# Designing a minibinder for PhnG

How does a small protein grip a surface where greasy side chains and exposed backbone lie beside charged groups? A binder must cover the nonpolar parts without stranding polar atoms away from water. That is the problem posed by this site on PhnG, a protein of the bacterial phosphonate C-P lyase system.

Target sequence: MTNTSEAPDRAQWLRLWSALPAAAVKALAADLAGQHRVEDLALPQSGLGLLPLTDSALGDTYFIGEIPLAQAHVRVTTTQGQSIEGAAILVDDRAGVARSMAILDAVLAARMPGCEAALRLLTQGATAVAEQGRQRRALLAATRVDFALLGTNEEDDDE

Starting minibinder, 86 residues: GGYLRYKFRFKSPKGKTLVIPITVDVDIGFLSEEEIKKLAKKVAKEFKDEEDIEPYVDPDEGVDLEDALWQLSYLYALVMDELRNN

Here is the predicted structure of the unmutated complex.
């Protein structure tokens, strides 16, 4: 089954759903898991990952910090026996969110019954991403002005 | 102007590793759906006899790790679906 021309590319789905409250994503995933068979192909997991960075000049690898990672990988099967796999690997510390997004990913990719709600959440996510972008740009602009003024004035205070 | 560079890595339980360098236009910030589908077939072919592989991002300068992980999630789902059908 092919994606409609109205849906964003699948590569963007997790980004768009991640802009929504986790409760909305979890609620829909729970409803879809009631309609379809969901198998965990890997246990949903969360933890702290070490983020490596390789110095390109010297080739040395060093770790720049710990970040929360959550991942899930599911197979979703309709009552008619159609199945597809969904996956989510997120910068998040909540394994249940990753599992929820993996379910949404599979259901929408296969256009399974109930997928229209996942598509509506994509539209809401696109709006949220656009609003967050406007707010972030306004904050950064104000911050840059403050840093410039602060850096000029703060040199006198730093003894 | 410019490019983001990073790597996707896949490992099998037997220790087989495939490293895929990724280059994307900084103004776009992600691989196209067609590029991801092509990569999925390449990875699946490389791991044809494997039932399980583990995906990783090797971050590099300038990469948005969250964006890379979102793309890796889709790639991984496609690879595993392809492996299942073999």

All structures and mutation effects here are computed predictions, not measurements. Each variant is compared with the template, the best design so far. Residues belong to the binder unless marked as the target's.

## Phe30→His

Phe30, in a loop, rests against target Gln12. Is the Phe30→His variant predicted to bind more strongly?

Prediction: No, it appears to bind more weakly. No reliable pose emerges; perhaps the more polar ring suits this contact less.

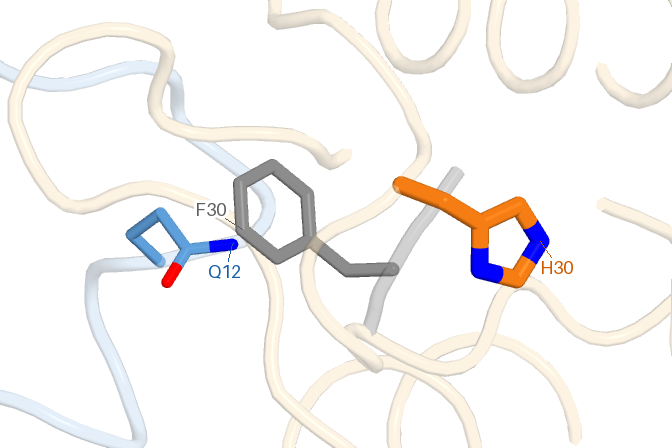
Phe30→His overlaid on the template's pose near target Gln12, with the old side chain gray, the new orange and target residues blue. Here and below, any dashes link polar atoms that lie close in one sampled model; the text counts only contacts that most of the models share.

## Met80→Lys

Met80, in helix 2, lies against target His73. True or false: Met80→Lys changes binding very little?

Prediction: False; binding deteriorates. The binder's placement is uncertain. Lysine may bring a charge where neutral packing is preferred.

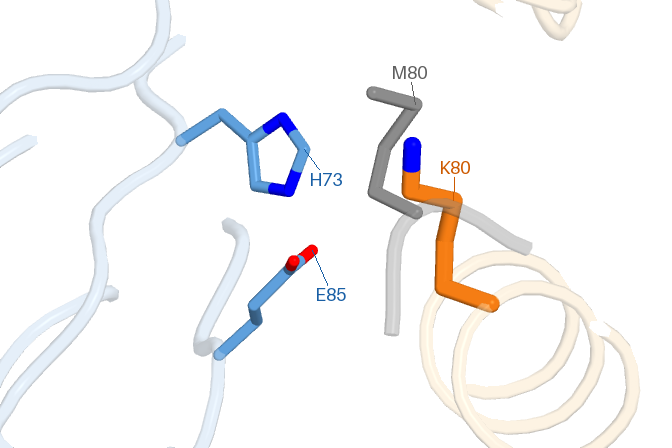
Met80→Lys with target His73 and Glu85.

## Glu66→Phe + Ser73→Ile + Tyr74→Gln + Met80→Asn

Along helix 2, Glu66 meets target Val91, Ser73 target Ala88 and Ile89, Tyr74 target Arg10 and Ala11, and Met80 target His73. Is binding gained or reduced with these four mutations?

Prediction: Reduced. With no dependable pose and several contacts altered together, no single mutation can be blamed.

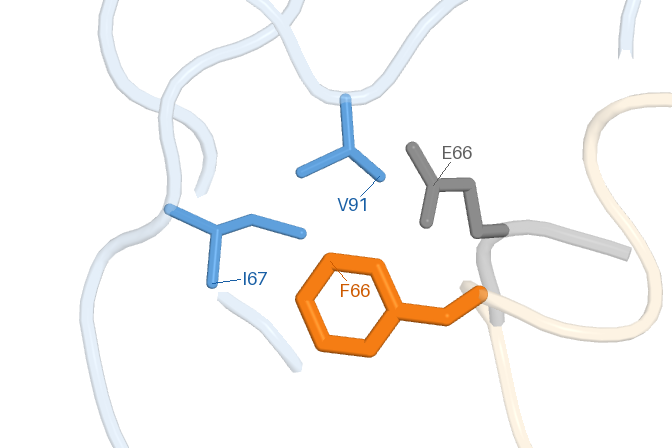
Glu66→Phe overlaid on the template's pose, with target Ile67 and Val91.

## Phe30→Trp

This mutation enlarges the ring touching target Gln12. How would you rate its effect on binding?

Prediction: Harmful, most likely. The complex is unresolved, though the larger ring may fit the loop poorly.

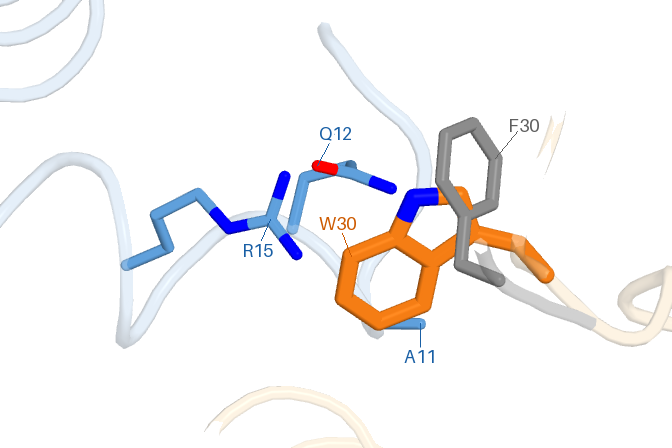
Phe30→Trp with target Ala11, Gln12 and Arg15.

## Ser73→Gly

Ser73 sits against target Ala88 and hydrogen-bonds to the backbone of target Ile89. Does glycine raise, lower or preserve binding?

Prediction: Lowers it. No trustworthy pose remains. Glycine lacks the hydroxyl for that bond and may also loosen the helix.

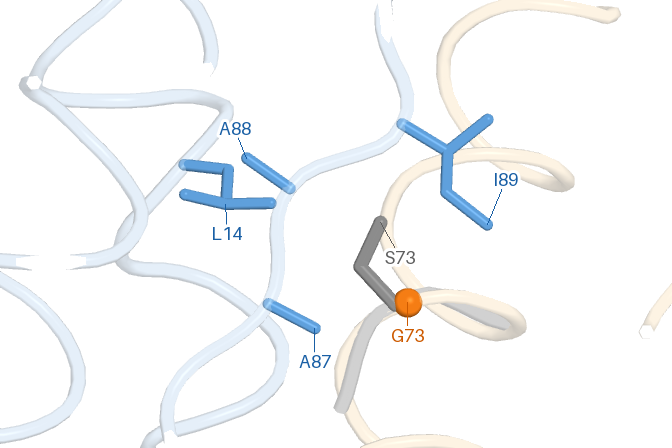
Ser73→Gly overlaid on the template's pose, with target Ala88 and Ile89.

## Phe30→Trp + Glu54→Asp + Leu69→Ile + Arg84→Leu

Phe30 touches target Gln12, and Glu54, in strand 3, grazes target Gln71. In helix 2, Leu69 meets target Ile89, while Arg84 forms a salt bridge with target Glu85. Is this variant predicted to bind more strongly?

Prediction: No, it appears weaker, and its placement is unclear. Phe30→Trp is already unfavorable alone, and removing the salt bridge may add a cost.

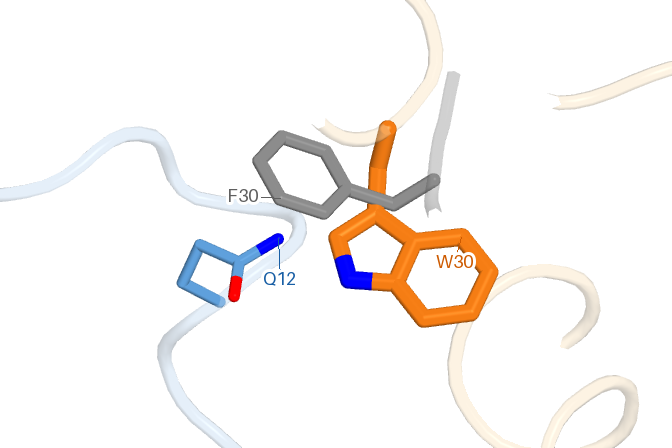
Phe30→Trp overlaid on the template's pose, with target Gln12.

## Asp81→Tyr

Asp81, in helix 2, only brushes target Glu85. True or false: tyrosine here changes binding very little?

Prediction: False; binding deteriorates. There is no reliable pose, and the faint original contact does not explain the loss.

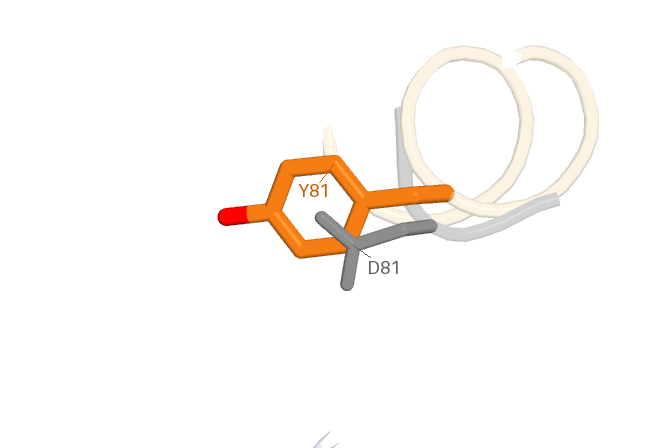
Asp81→Tyr, with no target residue near enough to draw.

## Tyr74→Asp

Tyr74 leans on target Arg10 and Ala11. Is binding gained or reduced with aspartate?

Prediction: Reduced. The binder finds no convincing position. Despite the nearby arginine, a short, charged side chain probably cannot replace the ring's nonpolar packing.

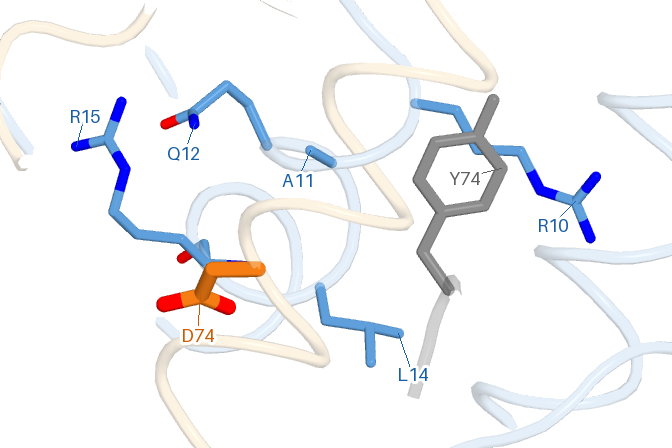
Tyr74→Asp overlaid on the template's pose, with target Arg10 and Ala11.

## Ala77→Val

The template is still the starting design, whose Ala77, in helix 2, faces target Gly86. How would you rate valine's effect on binding?

Prediction: Beneficial, most likely, and by a wide margin. The pose shifts, Val77 covers target Glu85 and Gly86, and Trp70 reaches target Ser18. Glycine has no side chain, so valine plausibly fills the space above it. This variant becomes the template.

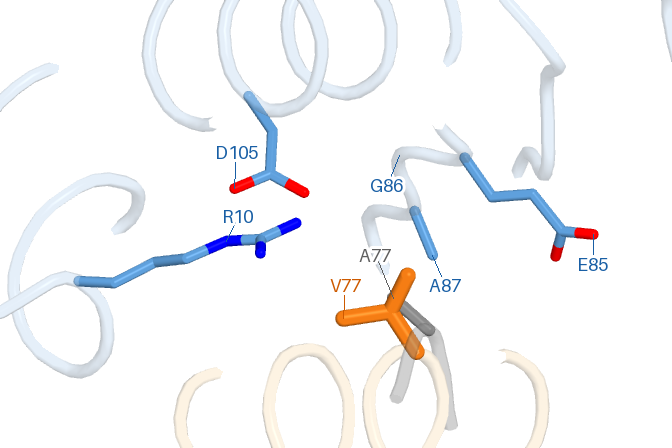
Ala77→Val with target Glu85, Gly86 and Ala87.

## Asp81→Glu

In this template, Asp81 has no lasting contact with the target. Does glutamate raise, lower or preserve binding?

Prediction: Raises it. Glu81 lies against target Glu85 and hydrogen-bonds to its backbone, while a shifted pose brings Val77 onto target Ala87. The extra methylene probably supplies the reach, outweighing repulsion between the acids. Glu81 is kept.

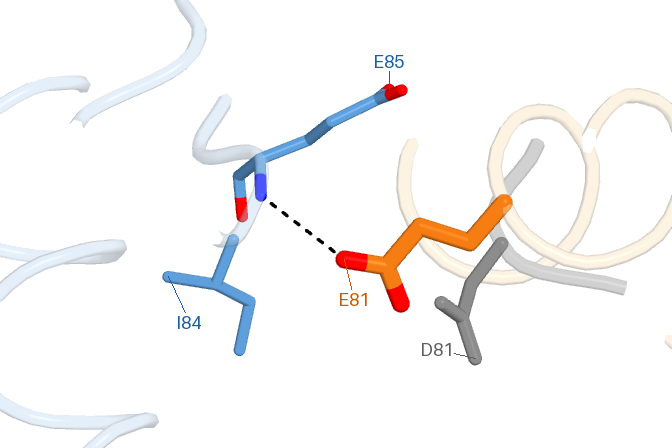
Asp81→Glu with target Ile84 and Glu85.

## Leu72→Phe

Leu72, in helix 2, presses against target Ile89. Is the Leu72→Phe variant predicted to bind more strongly?

Prediction: No, it appears to bind far more weakly. Phe72 keeps that contact, but the binder moves: Leu65 leaves target Ile67 and Val91, and Val77 leaves target Glu85. The rigid ring may act as a wedge.

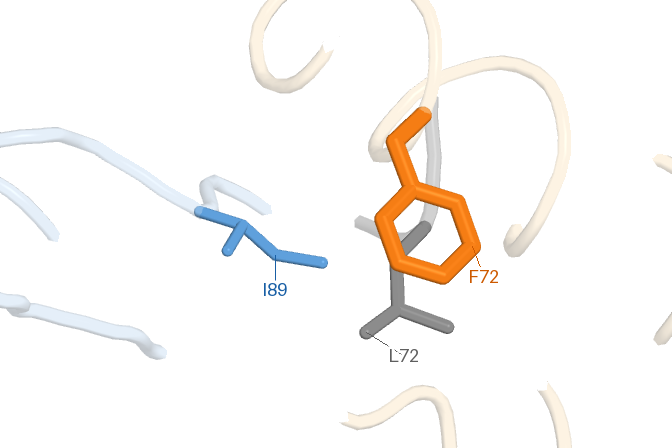
Leu72→Phe with target Ile89.

## Glu81→Gly

Glu81 touches target Glu85 and bonds to its backbone. True or false: glycine here changes binding very little?

Prediction: False; binding deteriorates. Gly81 scarcely reaches that residue, supporting the idea that this position needs a long hydrogen-bonding side chain.

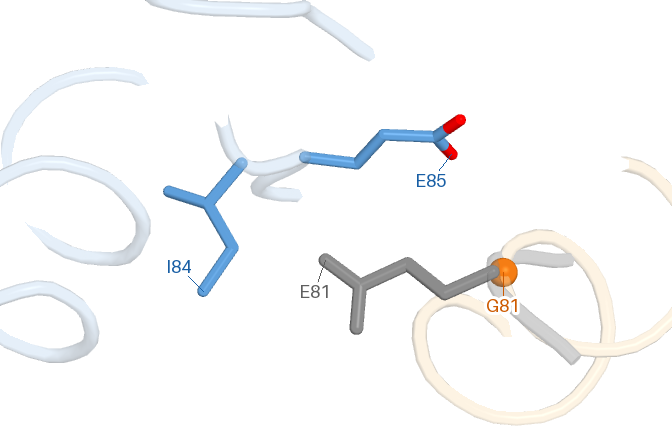
Glu81→Gly with target Ile84 and Glu85.

## Trp70→Asn

Trp70, in helix 2, spreads over target Leu14, Arg15 and Ser18. Is binding gained or reduced with asparagine?

Prediction: Greatly reduced. Asn70 retains target Leu14 and Arg15 but not Ser18. Asp67 gains a salt bridge with target Arg15, while Glu33 loses its hydrogen bond to the backbone of target Arg10. Asparagine may surrender the ring's packing without making compensating hydrogen bonds.

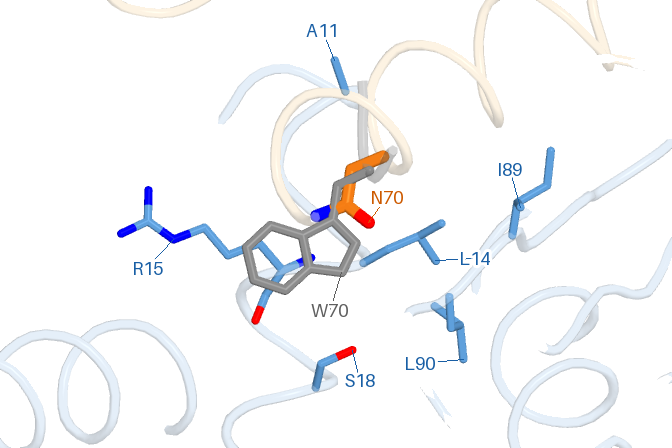
Trp70→Asn with target Leu14, Arg15 and Ser18.

## Tyr74→Leu

Tyr74 still contacts target Arg10 and Ala11. How would you rate leucine's effect on binding?

Prediction: Beneficial, most likely. Leu74 keeps both contacts. Glu33, in helix 1, trades its hydrogen bond to target Arg10 for packing there and a backbone hydrogen bond to target Asp9. Nonpolar surface seems to matter more at position 74 than aromaticity. Leu74 joins the template.

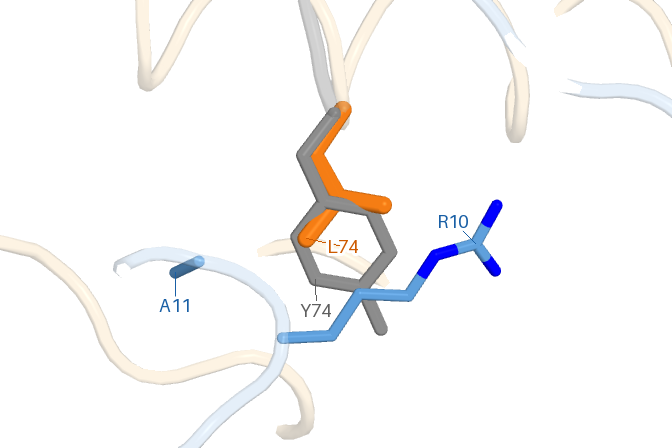
Tyr74→Leu with target Arg10 and Ala11.

## Ser73→Val

Ser73 remains against target Ala88, bonded to the backbone of target Ile89. Does valine raise, lower or preserve binding?

Prediction: Lowers it sharply, leaving no credible pose. Like glycine and isoleucine, valine lacks the hydroxyl, and its branching may also crowd the target's strand.

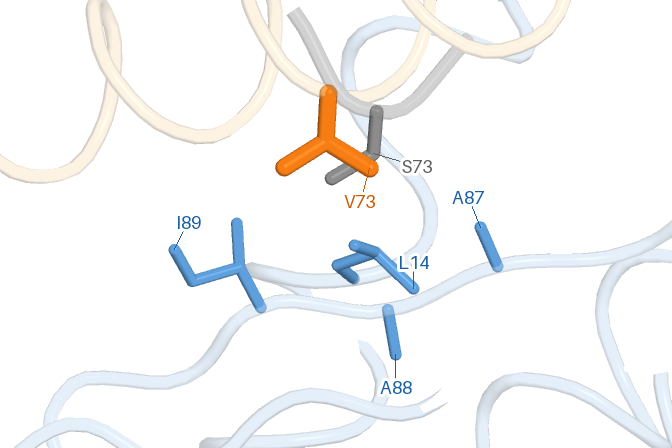
Ser73→Val with target Ala88 and Ile89.

## Pro55→Lys

Pro55, in strand 3, rests on target Ile89. Is the Pro55→Lys variant predicted to bind more strongly?

Prediction: No, it appears much weaker. The arrangement is uncertain, but a flexible, charged chain is probably a poor substitute for a compact ring beside isoleucine.

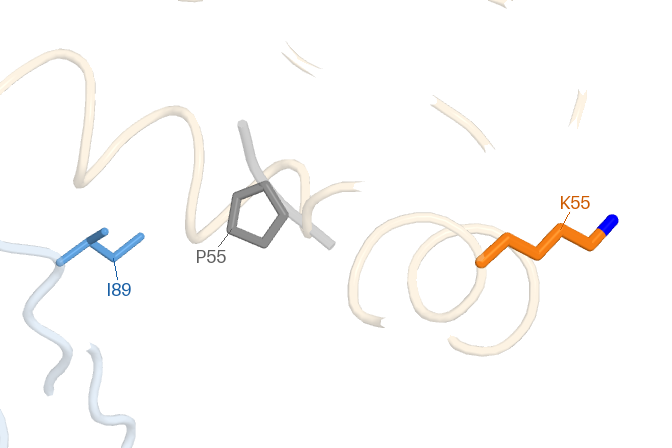
Pro55→Lys overlaid on the template's pose, with target Ile89.

## Phe30→Val + Glu51→Gly + Pro59→Val + Trp70→Ser

Phe30 touches target Gln12. Trp70 covers target Leu14, Arg15 and Ser18, hydrogen-bonding to the last. Glu51, in a loop, and Pro59, in strand 3, have no persistent target contacts in this template. True or false: together these mutations change binding very little?

Prediction: False; binding improves. Val30 still meets target Gln12, and Gly51 and Val59 remain unengaged. Ser70 hydrogen-bonds to the backbone of target Ala11, Leu14 and Arg15. Asp64 and Glu66 gain salt bridges with target Arg15, although Leu65 loses target Ile67. Removing the large ring may let the acids approach the arginine, but no mutation can be credited alone. All four are carried forward.

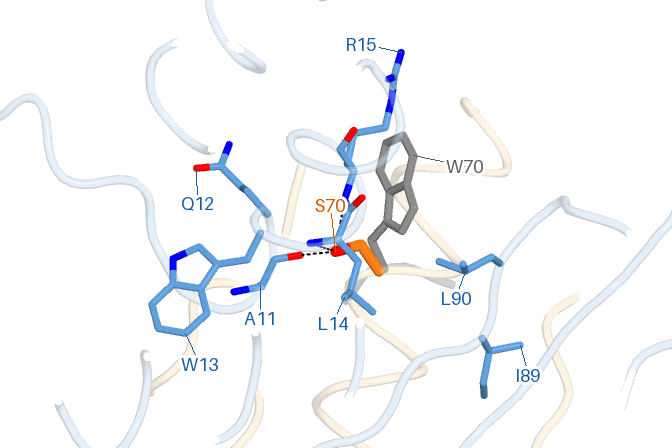
Trp70→Ser with target Ala11, Leu14 and Arg15.

## Ser70→Ala

Ser70 bonds to the backbone of target Ala11, Leu14 and Arg15. Is binding gained or reduced with alanine?

Prediction: Neither; it is about unchanged. Ala70 only skims those residues, and Val30 loses target Gln12. Serine's hydrogen bonds apparently add little, perhaps because they merely replace bonds to water. The template keeps Ser70.

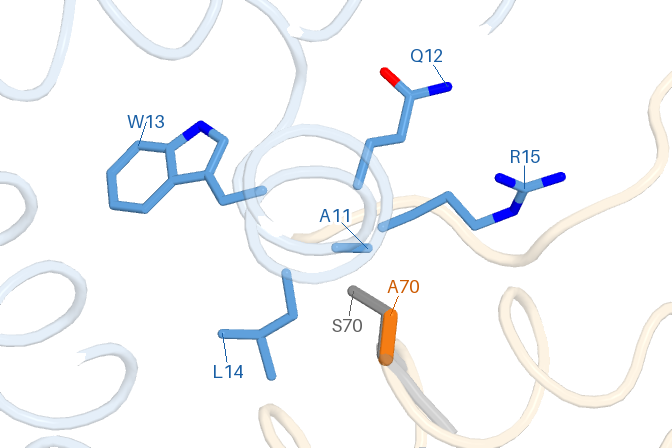
Ser70→Ala with target Ala11, Leu14 and Arg15.

## What PhnG wants from a binder

The best design carries Phe30→Val + Glu51→Gly + Pro59→Val + Trp70→Ser + Tyr74→Leu + Ala77→Val + Asp81→Glu. It is predicted to bind far better than the start, with a confidently modelled interface.

Final sequence: GGYLRYKFRFKSPKGKTLVIPITVDVDIGVLSEEEIKKLAKKVAKEFKDEGDIEPYVDVDEGVDLEDALSQLSLLYVLVMEELRNN

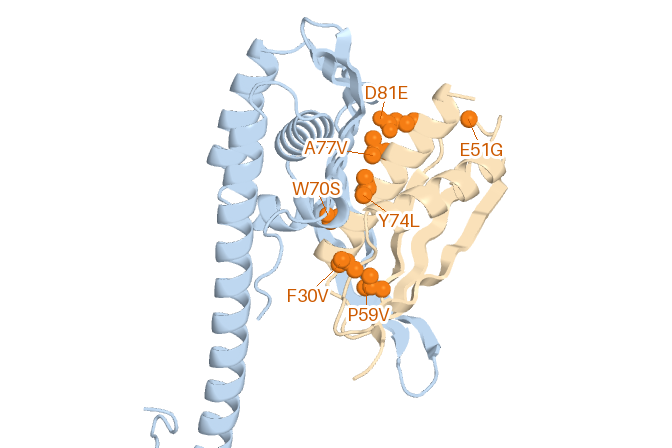
The final complex, with the target pale blue, the binder pale orange and side chains that differ from the start as orange spheres.

The predictions favor an interface carried by helix 2. Its nonpolar side chains are moderate in size: Leu65 on target Val91, Leu69 and Leu72 joining the strand's Pro55 around target Ile89, Leu74 against target Arg10 and Ala11, Val77 over target Gly86, and Met80 beside target His73.

They also favor polar groups that reach the target's strand backbone, Ser73 at target Ile89 and Glu81 at target Glu85. Salt bridges accompany these, from Asp64, Glu66 and Asp67 to target Arg15 and from Arg84 to target Glu85, though none is tested alone. In the final setting, either serine or alanine serves at position 70.

The predictions disfavor lysine at 55 or 80, aspartate at 74, asparagine at 70, phenylalanine at 72, histidine or tryptophan at 30, tyrosine or glycine at 81, and losing the hydroxyl at 73.